# Side-chain substitutions in a minibinder against the RPRD1A CID domain

The target was the CID domain of human Regulation of nuclear pre-mRNA domain-containing protein 1A (RPRD1A).

Target sequence: SAFSEAALEKKLSELSNSQQSVQTLSLWLIHHRKHSRPIVTVWERELRKAKPNRKLTFLYLANDVIQNSKRKGPEFTKDFAPVIVEAFKHVSSETDESCKKHLGRVLSIWEERSVYENDVLEQLKQALYGDK

Starting binder sequence: QTLLEKAHQLLFNVFFADDFDEFVERARRSKRRARRYLRMIRRRGLRAAAYLARRVLRLIERMARAREEDEEDLEEELFELLEEVLAQLERERQ

The two are predicted to dock like this:
Amino acid sequence: SAFSEAALEKKLSELSNSQQSVQTLSLWLIHHRKHSRPIVTVWERELRKAKPNRKLTFLYLANDVIQNSKRKGPEFTKDFAPVIVEAFKHVSSETDESCKKHLGRVLSIWEERSVYENDVLEQLKQALYGDK
Amino acid sequence: QTLLEKAHQLLFNVFFADDFDEFVERARRSKRRARRYLRMIRRRGLRAAAYLARRVLRLIERMARAREEDEEDLEEELFELLEEVLAQLERERQ
Repeated sequence: SAFSEAALEKKLSELSNSQQSVQTLSLWLIHHRKHSRPIVTVWERELRKAKPNRKLTFLYLANDVIQNSKRKGPEFTKDFAPVIVEAFKHVSSETDESCKKHLGRVLSIWEERSVYENDVLEQLKQALYGDK
Repeated sequence: QTLLEKAHQLLFNVFFADDFDEFVERARRSKRRARRYLRMIRRRGLRAAAYLARRVLRLIERMARAREEDEEDLEEELFELLEEVLAQLERERQ
């Protein structure tokens, strides 16, 4: 279907933590990668509104999009970069230690695969593991 | 992983093709597996899943014969079918 911000808001409201839910939405986003800026903007806004138990799933979606879009173009890696550190901080502060463990695993994968430069990666580690 | 979850993953993997030629080739390689999933689902009497698995097979067959001008529409149909499969999986998990 055609991209619109309203369509994305609806799909985000329906997003669940299942692998198929995250994969299905990530495919739609990657298909519409020409709209990456408004996609990231809506994602960030809806992340802030989401209940705490859904915020980790928003980061799983971002991870899936960032990693899987690399073969299609640089748009999502580039457009998530300025918002991803604050998003990690936001989710980490609103969730429990189990969530931080899951986010730590994501960061380990990003480090291994060189998803982001070292300065962004260090900021992400500080956001997740800093002294509180 | 259920047979319908495997069908979802099969379509997902076709989407990640690097270019149109690889898209068609992945679709070609996926036909046999899609037929097997449909057959196995039918043997289990899972009518709703079988309907979706048949549509998965039909879409893969069309993608295997696609031209570049068809790609955008076929990828849109692929996404729509993935959404229906997801909805069925969510009903089964409730």

All structures and all changes in binding were computed predictions, and none was checked by experiment.

## 1. F12I/E75Q/F79V

The first variant, F12I/E75Q/F79V, was predicted to improve binding over the start. On binder helix 1, Ile12 kept the contact with target Gln23 and added Leu27. On helix 4, Phe79 had rested against target Thr24 and Trp28, whereas Val79 met Leu27, Trp28 and His31. Binder position 75 stayed peripheral. Compact, branched side chains may suit this surface, although no substitution was isolated. This variant became the reference, the design on which the next was built and judged.

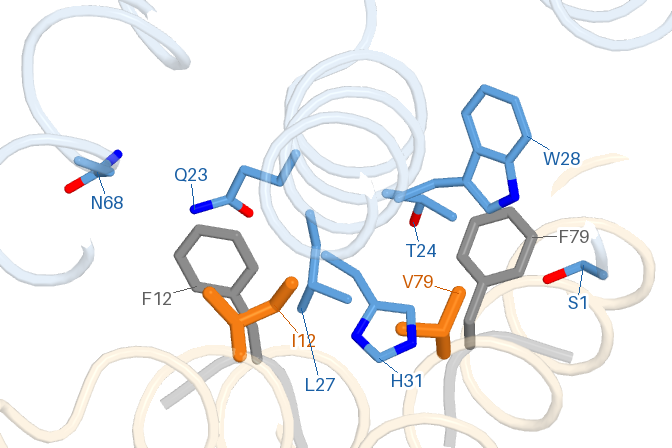
F79V and F12I near target Gln23, Leu27, Trp28 and His31, with old side chains gray, new ones orange and target residues blue. The close-ups each come from a single predicted structure, whose polar contacts are dashed; the text goes by what most predictions agree on, which may be fewer bonds.

## 2. H8S/F15Q/F16D

With H8S/F15Q/F16D, predicted binding was reduced. Binder Ser8 hydrogen-bonded to target Gln20 but lacked histidine's bond to Thr24. The phenylalanines, also on helix 1, had together covered target Leu27, Ile30, His31, Asn68, Arg71 and Lys72, and their polar replacements only grazed that patch. Lost nonpolar packing was a plausible cause, and the reference stood.

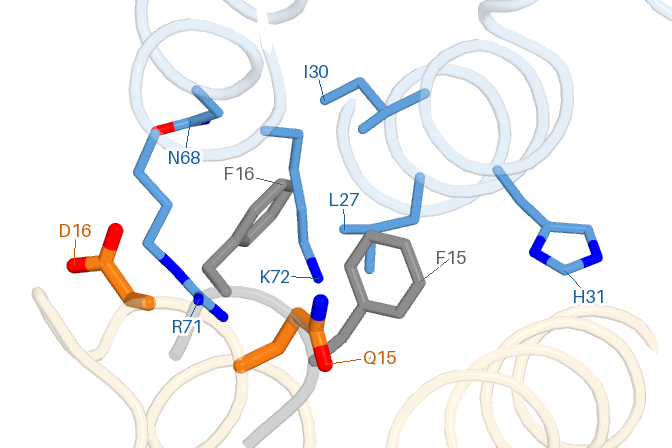
F15Q and F16D with target Leu27, Ile30, His31, Asn68, Arg71 and Lys72.

## 3. L89I

L89I, on helix 4, gave a slight predicted gain. Leucine had packed against target Gln20, while isoleucine, which branches closer to the backbone, hardly reached it. The contacts did not explain the gain. Ile89 was carried forward in the new reference.

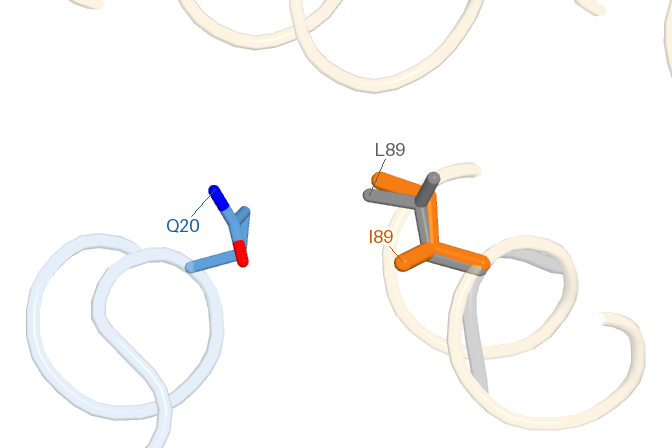
L89I beside target Gln20.

## 4. F16Q/L86K/R93G

Next came F16Q/L86K/R93G, which ranked lower and was set aside. Binder Gln16 lost the ring's packing against target Leu27, Ile30 and Asn68. Binder Lys86 still lay against target Gln20, Ser21 and Thr24, but brought a charge where leucine had none. Glycine at 93 gave up arginine's hydrogen bonds to target Ser18 and Gln20. Any of these could have contributed.

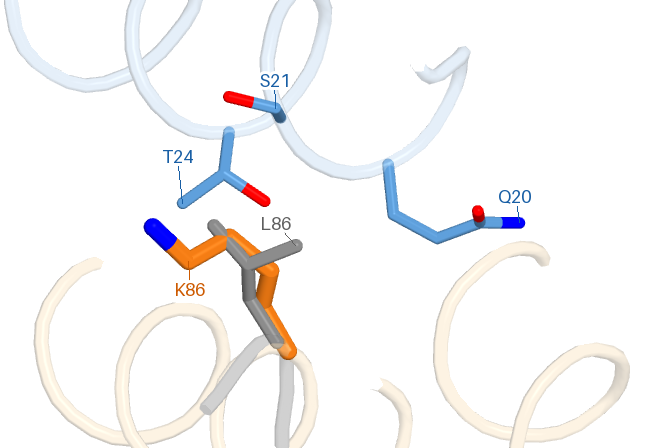
L86K with target Gln20, Ser21 and Thr24.

## 5. F15A

F15A left predicted binding essentially unchanged. Binder Phe15 had touched target Leu27, Ile30 and His31, with a backbone hydrogen bond to Lys72, and alanine kept only Leu27. Nearby, binder Ala17 gained a backbone hydrogen bond to target Arg71. So a ring that looked well engaged was apparently dispensable, perhaps because its neighbors adjusted. The reference stayed as it was.

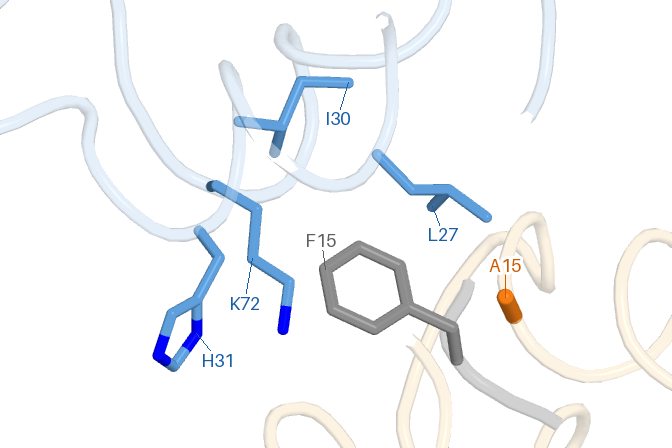
F15A with target Leu27, Ile30, His31 and Lys72.

## 6. I12K

I12K was predicted to impair binding and was not kept. Lysine met target Gln23 and Leu27, as isoleucine had, but binder Leu82 lost its contact with that same leucine. A charged group beside a nonpolar surface may have been costly, since it must shed some of its surrounding water to fit.

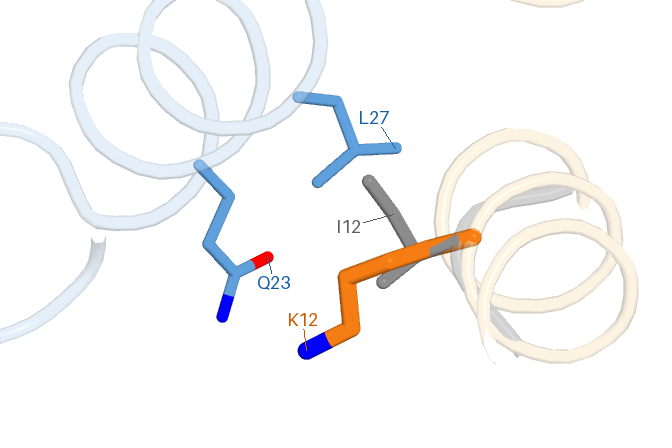
I12K beside target Gln23 and Leu27.

## 7. H8F/V79F

H8F/V79F produced a large predicted loss. Binder Phe8 still touched target Gln20 but could not make histidine's hydrogen bond to Thr24. Binder Phe79 kept valine's partners, target Trp28 and His31, and even added Leu27. The larger ring may have fitted poorly there, though this pair alone could not apportion the loss. Both substitutions were dropped.

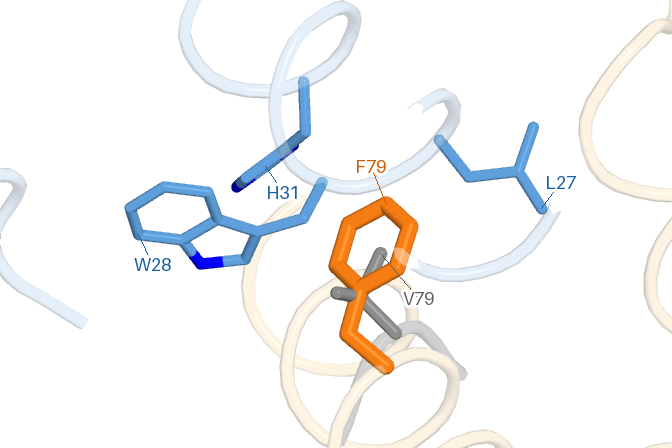
V79F with target Leu27, Trp28 and His31.

## 8. I12H/F15W

The I12H/F15W variant ranked about level with the reference and did not replace it. Binder His12 touched target Gln23 but not Leu27, and binder Trp15 lay against target Lys72 instead of Leu27, Ile30 and His31. New hydrogen bonds from binder Gln9 to target Gln19 and Gln23 may have compensated. In this setting, position 12 did not require isoleucine.

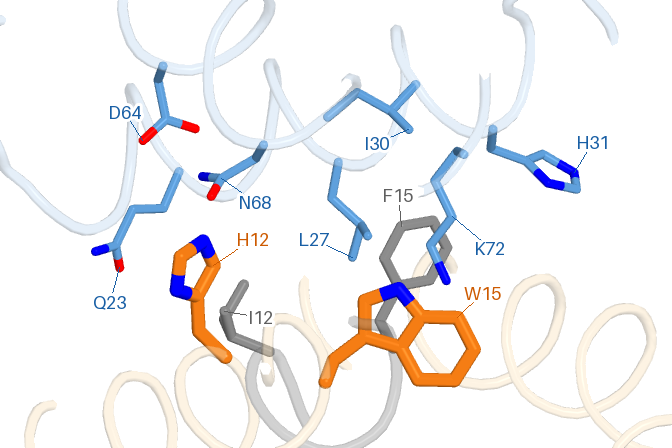
F15W and I12H with target Gln23, Leu27, Ile30, His31 and Lys72.

## 9. E80T

Predicted binding was about the same with E80T. Both glutamate and threonine at this helix 4 position hydrogen-bonded to the backbone of target Ser1, which suggested that the negative charge was unnecessary. The reference retained Glu80.

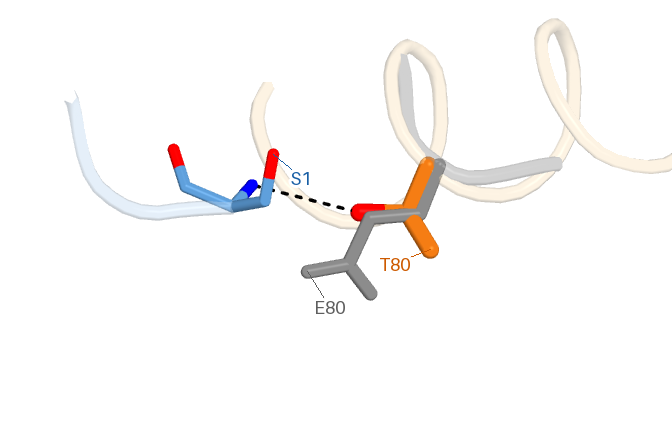
E80T beside target Ser1.

## 10. F15A/E76D/L86N

F15A/E76D/L86N was expected to be a weaker binder and was set aside. The shorter Asp76 of the binder kept a hydrogen bond to target His31 but lost Ser1. Binder Asn86 kept target Thr24 but lost Gln20 and Ser21. Alanine at 15 again touched only target Leu27. Because F15A alone had been neutral, the helix 4 substitutions were the likelier cause.

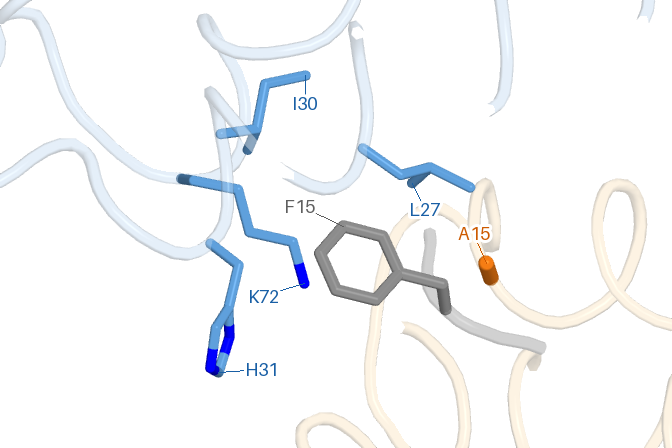
F15A near target Leu27, Ile30, His31 and Lys72.

## 11. Q1M/H8F

Q1M/H8F ranked slightly lower and was not adopted. The binder's first residue had scarcely reached the target, so the likelier cost was at position 8, where phenylalanine touched target Gln20 and Gln23 but again lacked the bond to Thr24. Recall that H8F had fared far worse alongside V79F. The comparison pointed to binder Phe79 as the main burden in variant 7.

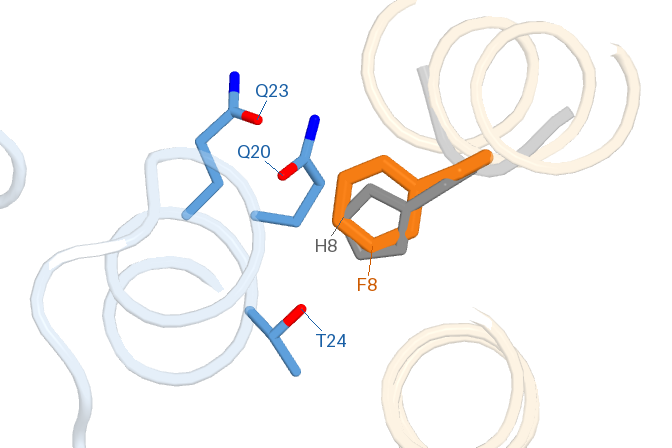
H8F with target Gln20, Gln23 and Thr24.

## 12. V79I/L82W

With V79I/L82W, predicted binding was sharply reduced. Binder Leu82 had touched target Leu27, whereas tryptophan met Thr24 and Trp28 and hydrogen-bonded to the threonine. Binder Ile79 exchanged target Trp28 for Leu27. The whole binder shifted, and its His8 lost both target Gln20 and Thr24. Added bulk on helix 4 probably displaced helix 1, and neither substitution was kept.

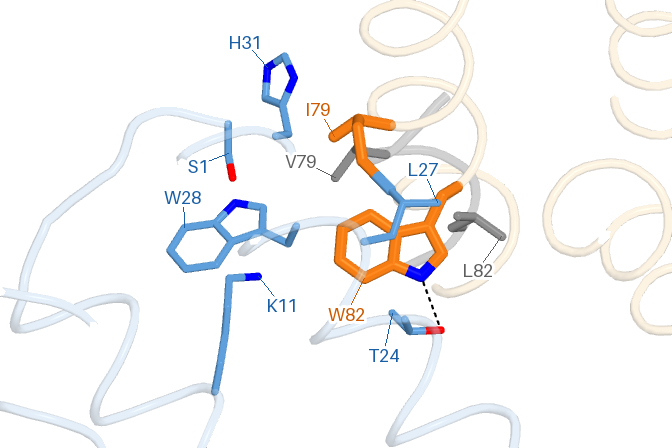
V79I and L82W with target Thr24, Leu27, Trp28 and His31.

## 13. L86S

L86S brought a slight predicted loss. Serine stayed against target Thr24 and formed hydrogen bonds to Gln20, but gave up leucine's packing with Gln20 and Ser21. The polar contacts apparently did not quite repay that packing, consistent with the lower ranks of the variants carrying lysine or asparagine here. The reference kept Leu86.

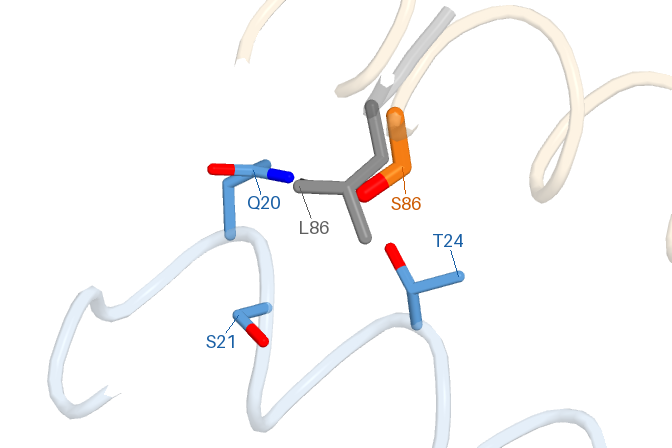
L86S with target Gln20, Ser21 and Thr24.

## 14. F16Y

F16Y made little difference to predicted binding and was not carried forward. Tyrosine preserved packing with target Leu27 and Asn68, lost Ile30, and added hydrogen bonds to Asp64 and Asn68, plus a backbone bond to Arg71. Either ring seemed adequate, perhaps because the new bonds largely replaced bonds to water.

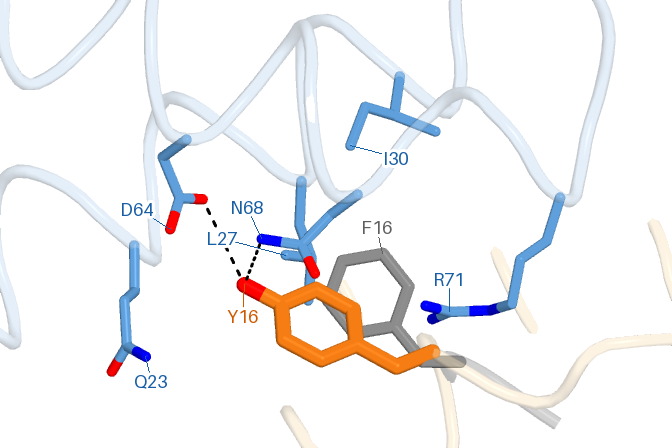
F16Y with target Leu27, Ile30, Asp64, Asn68 and Arg71.

## 15. E72S/E90Q

For E72S/E90Q, the prediction was essentially no change. Before and after, binder position 72 only brushed target His31, and position 90 only brushed target Ser16 and Ser21. These helix 4 charges seemed too peripheral to matter much, and the reference stood.

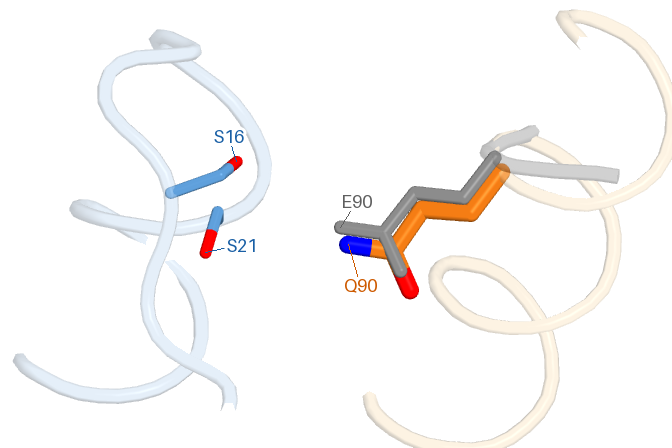
E90Q near target Ser16 and Ser21.

## 16. D18E/E90S

D18E/E90S was predicted to impair binding and was dropped. Asp18, in the loop after binder helix 1, had packed against target Arg71 and formed a salt bridge with it. Glutamate, equally charged but longer, hardly touched the arginine. Serine at 90 lost only marginal contact, so the broken salt bridge was the more plausible explanation.

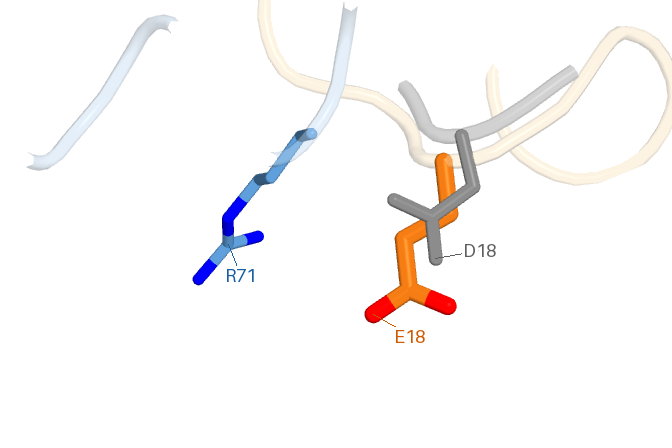
D18E beside target Arg71.

## 17. E72Q

E72Q ranked alongside the reference, which stayed in place. Glutamine, like glutamate, merely skimmed target His31. As with serine earlier, removing the charge at this edge of the interface appeared harmless.

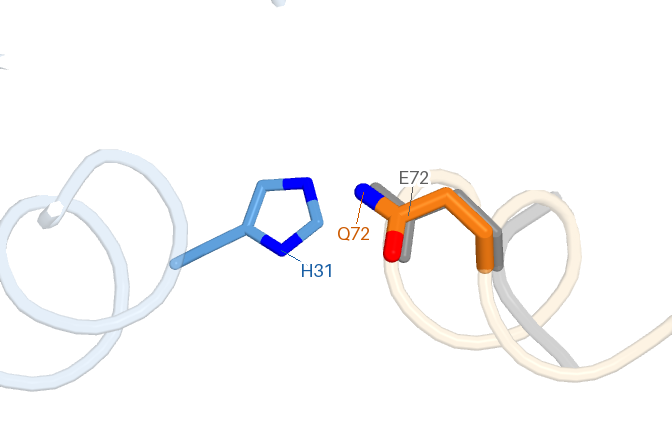
E72Q near target His31.

## 18. F15A/L82A

F15A/L82A was predicted to improve binding slightly and became the reference. Binder Ala15 kept only target Leu27, while binder Ala82 gave up leucine's packing there and just grazed target Thr24 and Leu27. Since F15A alone had been neutral, L82A or the combination probably mattered. Smaller side chains may have eased the fit, but the contacts showed no clear cause.

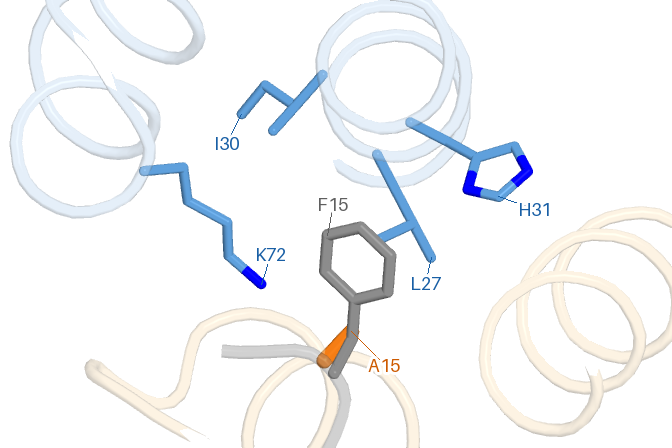
F15A beside target Leu27, Ile30, His31 and Lys72.

## What the predictions favored

Variant 18 was the best overall and was expected to be a much stronger binder than the start. It carried F12I, F15A, E75Q, F79V, L82A and L89I, and its interface was modelled with confidence.

Final binder sequence: QTLLEKAHQLLINVAFADDFDEFVERARRSKRRARRYLRMIRRRGLRAAAYLARRVLRLIERMARAREEDEEDLQEELVELAEEVLAQIERERQ

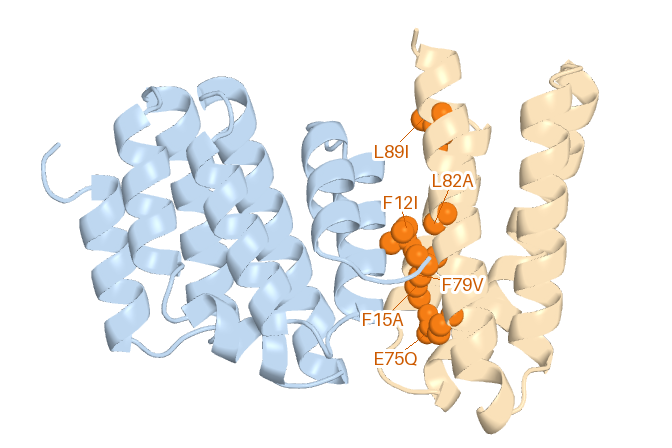
The final complex, with the target pale blue, the binder pale orange and side chains that differ from the start as orange spheres.

So what did this target want? On binder helix 1, the predictions favored histidine at 8, bonded to target Thr24; an uncharged residue such as isoleucine at 12, against target Gln23; and phenylalanine or tyrosine at 16, against target Leu27 and Asn68. In the following loop, they favored aspartate at 18, paired with target Arg71. On helix 4, they favored a compact valine at 79, against target Leu27, Trp28 and His31, a small residue at 82, and leucine at 86, across target Gln20, Ser21 and Thr24. Binder positions 15, 72 and 80 were more forgiving.

Several of these preferences were inferred from combined substitutions. With that caution, the predictions argued against lysine at 12, nonaromatic polar residues at 16, a longer acid at 18, polar residues at 86 and, above all, added bulk at 79 and 82.